The target is a bacterial ASCH domain-containing protein.

Target sequence: MTAQHHSVKIMWENYLKAKKEKDNEEPNEKECASWHFCNNEKDANELAELVLKGIKRATASLYDGYAFEDQSIPEVGNHSIITNWEGVGQCIIKTIKIDVVAFKDVTAEFAKTEGEGDQSLDYWRRGHWKFFSEEKKMMNEEPTEDMLVVCEEFEIVYK

Starting nanobody, numbered sequentially along the chain: EVQLVESGGGLVQPGGSLRLSCAASGRTFSISLVGWFRQAPGKGRELVASIYVGSGRTYYPDSVEGRFTISRDNAKRMVYLQMNSLRAEDTAVYYCAALGVHRSPGDEPYWGQGTQVTVSS

Modelled complex:
Amino acid sequence: MTAQHHSVKIMWENYLKAKKEKDNEEPNEKECASWHFCNNEKDANELAELVLKGIKRATASLYDGYAFEDQSIPEVGNHSIITNWEGVGQCIIKTIKIDVVAFKDVTAEFAKTEGEGDQSLDYWRRGHWKFFSEEKKMMNEEPTEDMLVVCEEFEIVYK
Amino acid sequence: EVQLVESGGGLVQPGGSLRLSCAASGRTFSISLVGWFRQAPGKGRELVASIYVGSGRTYYPDSVEGRFTISRDNAKRMVYLQMNSLRAEDTAVYYCAALGVHRSPGDEPYWGQGTQVTVSS
């Protein structure tokens, strides 16, 4: 069953209530997507933990995937509920910065902000080159240093 | 949590047709791109068709263009590969593979178990 875990709705409602009390604002009508990182339990739970610890504060994706699906890239101000592998809500993040840059232009600062592995640019480049190459292969394309990467930074707004 | 199961393989004569199916279960709403690959004995795995699940955009390498058609039925969580004008060199194990929407470095594509296609007179 792929239905949303009940904790996600509860977390969203609690966040909206807390935001209303703090900011004296009406609940936001925006829907909030929920999702987990990765396609396996171990890594999904590890990355959610890195977000909760404030270590992982960014994520990166291949720009062409959005274009091929006729979807917009993430926008500043969007909320997401990060879940563990089982779909249990862990925190709410808010997108605070979006950059679209060539793979070669991704910085050591961004790699550190993404917070994975040893947080070095070299680790980031090796992992993301392999990762994006698999996607490019399904487009029957070769990866290049000029391929566009969506660099998204976020912050936790609710735990 | 996505499981892929291929079906529709078998023995067929040259010039014949087969339709392969890839059934997806689990978190299929998280799948963005599905591809069909094939692997002949002693050779590497090669892409033969791909489709973006949302937009329906497709790709084919030259070796199969005009003969193979990939399609999807999102309501049934199915992806199909129609193979026409089959040749002996199309003999291979055919695999479907899928990429998720919220992938991260270290993720492997989801792979099915494969289905054998044999083109022989």
């Amino acid at each position: 069953m792929t239905a949303q875990h009940h904790s996600v709705k509860i977390m969203w409602e609690n966040y909206l209530k807390a935001k209303k009390e703090k900011d004296n604002e009406e609940p936001n009508e925006k829907e909030c997507a929920s999702w987990h990182f990765c396609n396996n339990e171990k890594d999904a739970n590890e990355l959610a933990e890195l977000v909760l610890k404030g270590i992982k504060r960014a994520t990166a994706s291949l720009y062409d995937g959005y274009a091929f699906e006729d979807q917009s890239i993430p926008e500043v101000g969007n909320h997401s509920i990060i879940t563990n592998w089982e779909g249990v809500g862990q925190c709410i993040i808010k997108t605070i910065k979006i950059d679209v840059v060539a793979f070669k232009d991704v910085t050591a600062e961004f790699a550190k902000t993404e917070g994975e592995g040893d947080q070095s640019l070299d680790y980031w480049r090796r992992g993301h080159w392999k990762f994006f190459s698999e996607e490019k292969k399904m487009m029957n394309e070769e990866p290049t240093e000029d391929m566009l990467v969506v660099c998204e930074e976020f912050e936790i707004v609710y735990k | 949590e996505v499981q892929l199961v291929e079906s529709g393989g078998g023995l067929v004569q040259p010039g014949g047709s087969l339709r392969l199916s890839c059934a997806a279960s689990g978190r299929t709403f998280s799948i963005s791109l599905v591809g069909w690959f094939r692997q002949a004995p002693g050779k590497g795995r090669e892409l033969v068709a791909s489709i973006y699940v949302g937009s329906g955009r497709t790709y084919y390498p030259d070796s199969v263009e005009g003969r193979f058609t990939i399609s999807r039925d999102n309501a049934k969580r199915m992806v199909y590969l129609q193979m026409n004008s089959l040749r002996a060199e199309d003999t291979a194990v055919y695999y479907c593979a899928a990429l998720g929407v919220h992938r991260s470095p270290g993720d492997e594509p989801y792979w099915g178990q494969g289905t054998q296609v044999t083109v022989s007179s």

All structures and effects on binding described here are computed predictions, and none has been measured experimentally.

The first candidate carries D107N in CDR3. Binder D107 packs against target C38 and N39, hydrogen-bonds to the N39 backbone and lies near the like charge of target D43. The candidate ranks about level with the starting design, which remains the parent. Asparagine keeps the packing and the bond while removing the charge, suggesting that repulsion from D43 costs little. Binder R103 also moves from target F131 and E134 to W35 and E152.

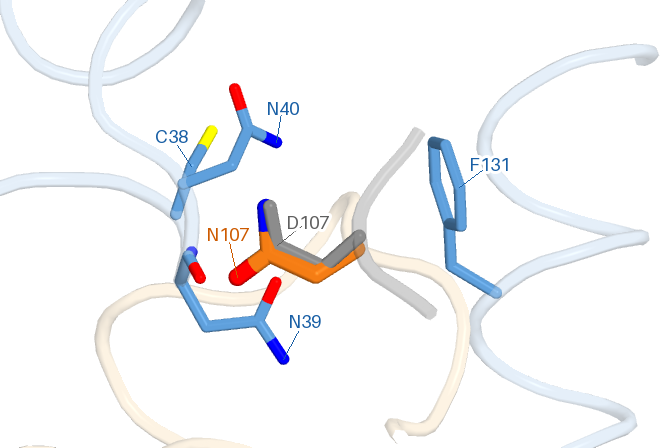
D107N beside target C38, N39 and N40, with the old side chain in gray, the new one in orange and target residues in blue. These views use one predicted model apiece and draw its polar contacts as dashes; the text counts only contacts that most of the models share.

The next candidate combines S30N in CDR1 with V101Y in CDR3, where neither original residue has a steady target contact. The pair is predicted to boost binding, and this design becomes the parent. Binder Y101 hydrogen-bonds to target E69, N30 grazes target H36 and C38, and binder R103 gains a bond to the target F131 backbone. The reach and hydroxyl of tyrosine offer a plausible explanation, although the mutations are not tested separately.

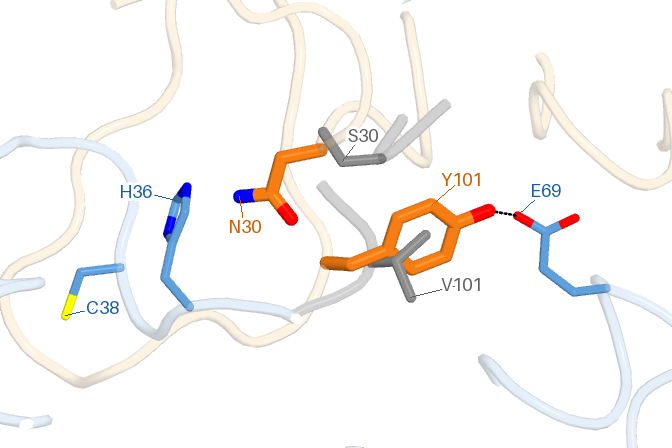
S30N and V101Y with target H36, C38 and E69.

S32V in CDR1 is paired with H102Y in CDR3. Binder S32 only brushes target E69, whereas H102 rests on target W35 and shares a backbone-to-backbone hydrogen bond with C38. This candidate ranks worse and is dropped. V32 remains marginal, while Y102 lies against target C38, N39 and F131 without the backbone bond. Binder Y101 and R103 lose their bonds to target E69 and F131, so the larger ring may unsettle CDR3, though the valine could also contribute.

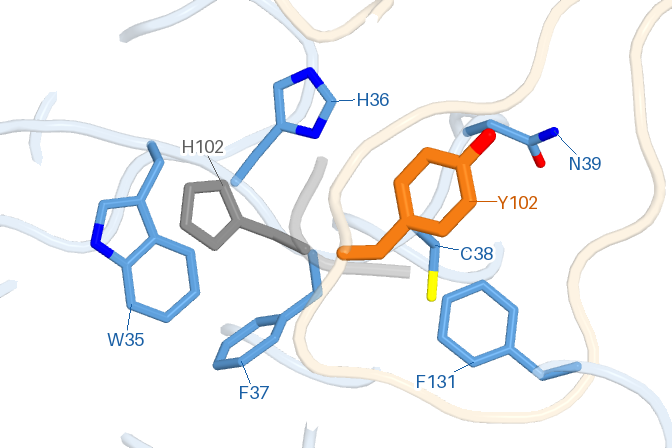
H102Y with target W35, C38, N39 and F131.

Y52K replaces a CDR2 tyrosine that packs against target F68, E69 and M139 and hydrogen-bonds to E135. The mutation is predicted to diminish binding sharply, and Y52 is retained. Lysine forms salt bridges with target E69 and E135 but leaves F68 and M139, and binder S55 and Y101 lose bonds to the target F68 backbone and E69, respectively. Charge pairing apparently cannot replace a broad ring against this partly hydrophobic surface.

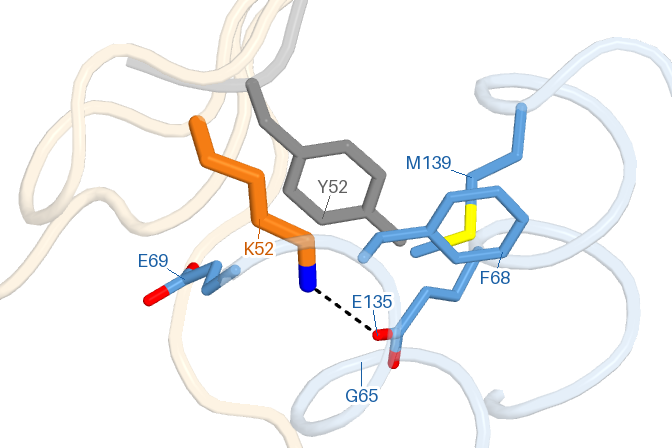
Y52K among target F68, E69, E135 and M139.

Two CDR3 mutations, Y101V and P105I, are made together. Binder Y101 bonds to target E69, and P105 sits against target G127, H128 and F131. The candidate ranks far worse, so neither is kept. V101 has no steady contact, I105 lies instead against target S61 and F132, and binder H102 loses its hold on target W35 and C38. Proline restricts the backbone, so its removal may let the loop rearrange, but that effect cannot be separated from the loss of the tyrosine.

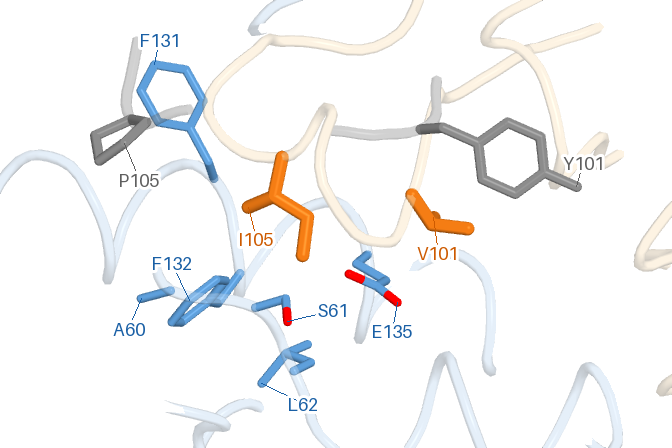
P105I and Y101V, with the parent laid onto the new pose, near target S61, F131, F132 and E135.

Another candidate joins S55H in CDR2 to H102M in CDR3. Binder S55 hydrogen-bonds to target E69 and the F68 backbone, while H102 engages target W35 and C38. Predicted binding is essentially unchanged, and the parent stays. The pose shifts: H55 packs against target F68 and Q71, M102 only skims target Y66, and binder Y52 trades target F68 and E69 for G65. The contacts do not explain why so much rearrangement costs so little.

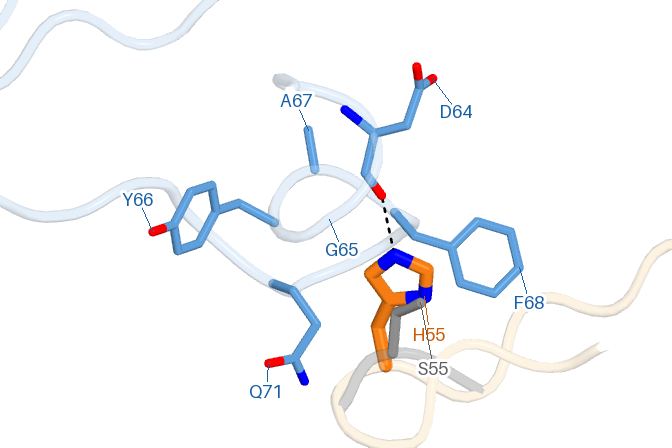
S55H, with the parent laid onto the new pose, near target Y66, F68 and Q71.

S50E in CDR2 is combined with A98V in CDR3. Binder S50 hydrogen-bonds to the backbone of target M138, a residue that A98 lightly touches. The pair ranks far worse and is discarded. The complex cannot be modelled with confidence, so no new contacts can be assigned. A longer, charged side chain may fit poorly beside the methionine, or the added bulk at position 98 may disturb the base of CDR3.

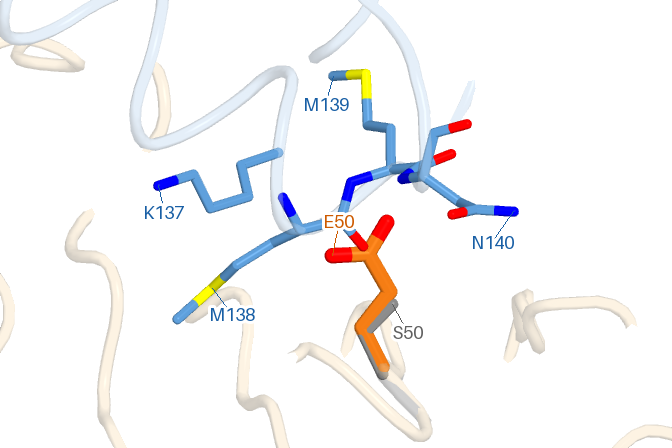
S50E, with the candidate laid onto the parent's pose, beside target K137, M138, M139 and N140.

The following candidate carries L33F in CDR1 and R103K in CDR3. Binder L33 packs against target M138; R103 lies on target F131, bonds to its backbone and forms a salt bridge with E134. Together the mutations are predicted to diminish binding greatly, and the parent is kept. F33 spreads across target E135, M138 and M139, while K103 relocates to target W35, T59 and E152. Binder S55 and Y101 lose their bonds to target E69. Crowding by phenylalanine or the loss of arginine's flat, multiply bonding tip could be responsible.

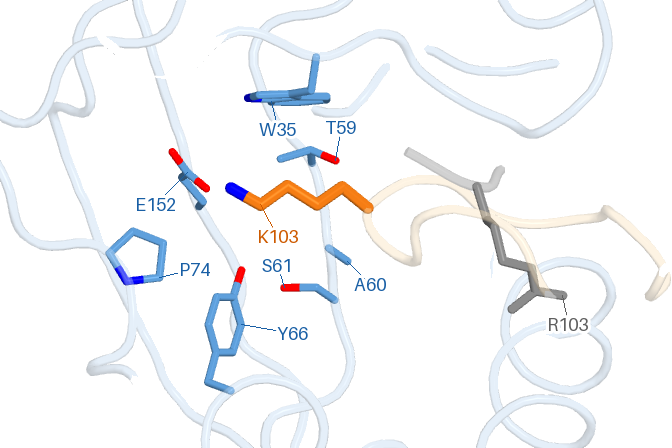
R103K, with the parent laid onto the new pose, near target W35, T59 and E152.

D107E lengthens the CDR3 acid that contacts target C38 and N39 close to D43. It ranks about the same as the parent and is not adopted. Glutamate preserves the packing, bonds to target N39 itself in place of its backbone and no longer sits near D43. As with asparagine, easing the like-charge contact brings no evident benefit, so the position seems tolerant of similar polar residues.

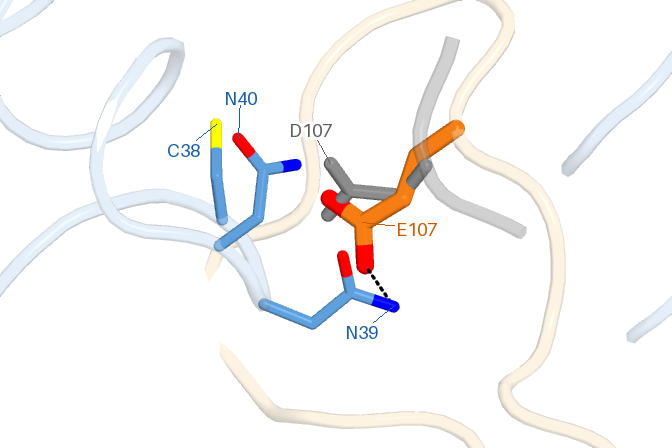
D107E beside target C38, N39 and N40.

Y59M alters a CDR2 residue that, in the parent, packs against target F68 and M139. This candidate ranks better and takes over as the parent. Methionine touches the same residues, and binder Y52 gives up its contact with target M139. A flexible nonpolar chain may fit this hydrophobic patch more comfortably than a rigid ring, but the contacts alone do not account for the gain.

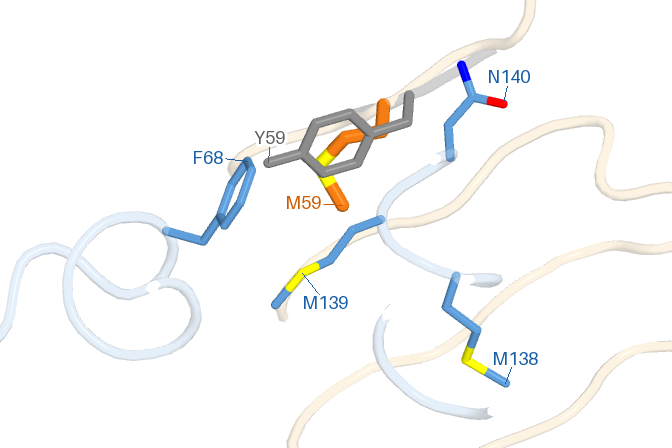
Y59M with target F68, M138, M139 and N140.

In CDR3, L99F enlarges a leucine lying against target E135 and M138. The mutation is predicted to diminish binding, so leucine stays. Phenylalanine keeps these contacts and also reaches target E134. Wider contact evidently need not mean a better fit, perhaps because the ring crowds the helix or shields its glutamates from water.

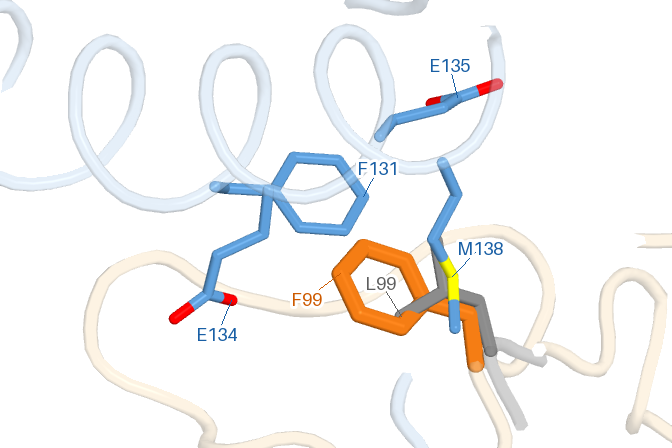
L99F with target F131, E134, E135 and M138.

Y52R in CDR2 is tested with P109L in CDR3. Binder Y52 rests on target F68 and E69, and P109 on target E134. The candidate ranks far worse and is set aside. Arginine keeps the packing and adds a salt bridge to target E69, and L109 extends to target M138, but binder S55 loses its contacts with target F68 and E69. The resemblance to Y52K suggests that a long cation disturbs CDR2, although removing the proline may also matter.

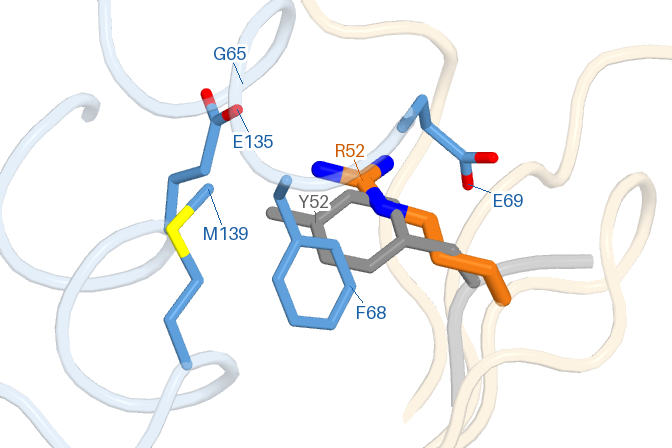
Y52R among target F68, E69, E135 and M139.

A97V changes an alanine at the base of CDR3 that only just reaches target M138. It is predicted to boost binding and is carried into the new parent. Valine packs against the methionine, probably filling space that alanine leaves open. Farther along the loop, binder R103 gains a salt bridge to target E135 and S104 a hydrogen bond to target E116.

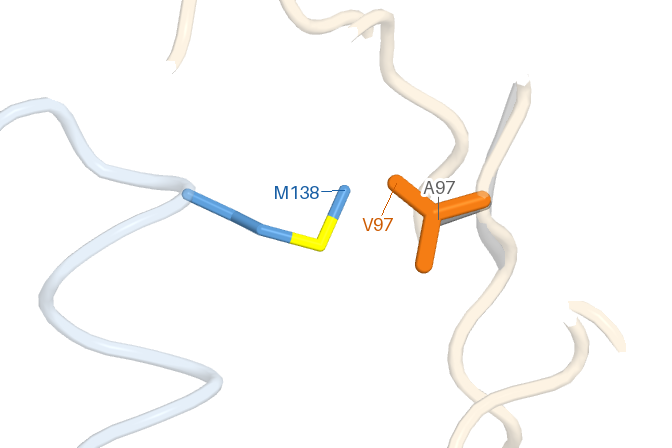
A97V beside target M138.

R103N replaces the CDR3 arginine that now packs against target F131 and E135, bonds to the F131 backbone and pairs with both E134 and E135. With this mutation alone, the design ranks far worse, and arginine is retained. Asparagine keeps only the F131 packing, while binder S104 and P105 lose their contacts with target E116 and F131, respectively. Reach and positive charge probably both matter beside this acidic helix, and the earlier lysine candidate hints that charge alone may not suffice.

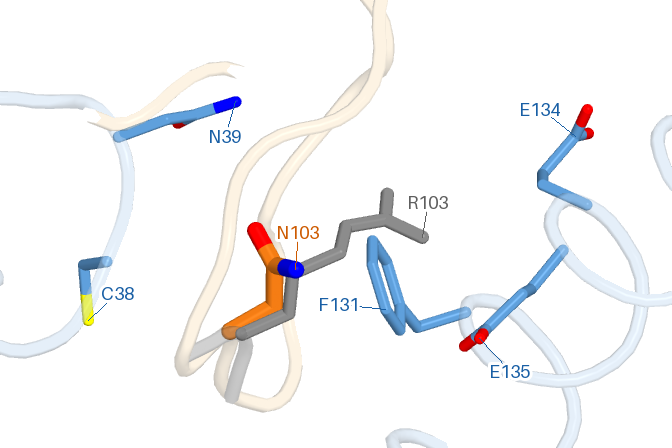
R103N with target F131, E134 and E135.

S104G removes the CDR3 side chain at a position that hydrogen-bonds to target E116. Predicted binding hardly moves, leaving the parent in place. Glycine makes only glancing contact with target C38 and F131. The lost bond seems to be worth little, as is common for polar contacts that compete with water.

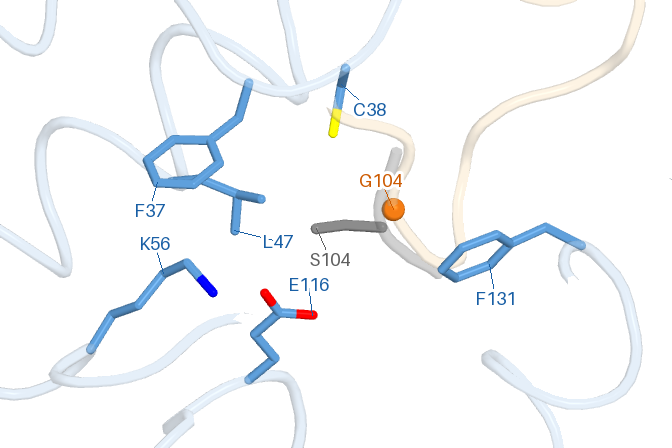
S104G with target C38, E116 and F131.

N30W puts a large ring in CDR1, where binder N30 grazes target H36 and C38. The candidate ranks on a par with the parent and is not taken forward. Tryptophan packs against target N39 and W85, while binder D107 loses its bond to the target N39 backbone. These effects may cancel, or this edge of the interface may simply contribute little.

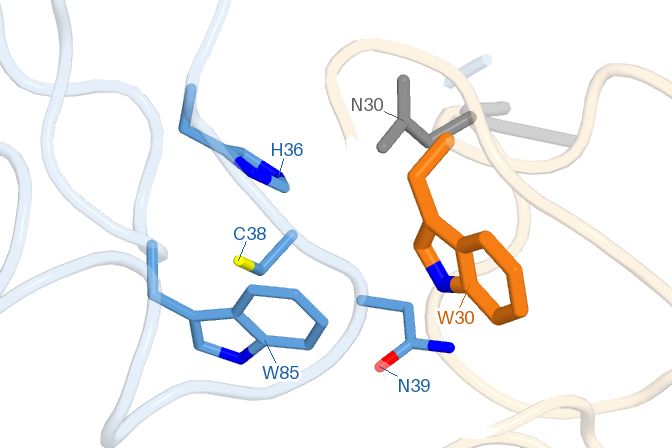
N30W with target H36, C38, N39 and W85.

The best design overall carries S30N, Y59M, A97V and V101Y. It ranks far better than the starting nanobody, and its interface is predicted with confidence.

Final sequence: EVQLVESGGGLVQPGGSLRLSCAASGRTFNISLVGWFRQAPGKGRELVASIYVGSGRTMYPDSVEGRFTISRDNAKRMVYLQMNSLRAEDTAVYYCVALGYHRSPGDEPYWGQGTQVTVSS

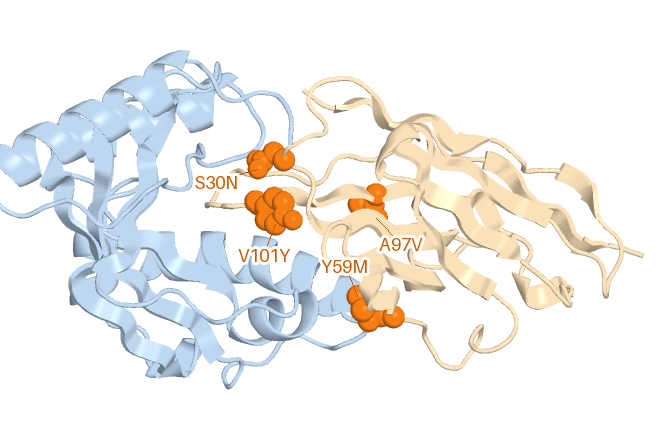
The final complex, with the target in pale blue, the binder in pale orange and side chains that differ from the start as orange spheres.

For this target, the predictions favor a close nonpolar fit around its M138, supplied by binder L33, F37, L47, V97 and L99, with a small S50 bonding to the methionine's backbone. On the neighboring patch of target F68, E69 and M139, they favor tyrosine at binder position 52 and methionine at 59, with binder S55 and R57 bonding to the F68 backbone. The target helix bearing F131, E134 and E135 is best served by arginine at binder position 103, with P105 packing alongside. Binder Y101 is worth keeping with N30, although its bond to target E69 is not a steady feature of the final model. Binder positions 30, 104 and 107 tolerate the single substitutions tried, without gain.

The clearest changes to avoid are lysine at binder position 52, phenylalanine at 99 and asparagine at 103. Arginine at 52, glutamate at 50, valine at 98, tyrosine at 102 and replacement of either CDR3 proline are also suspect, as are the other mutations in the losing pairs, though none is tested alone. Overall, the predictions favor modest adjustments of hydrophobic fit over larger rings or salt bridges that displace existing contacts.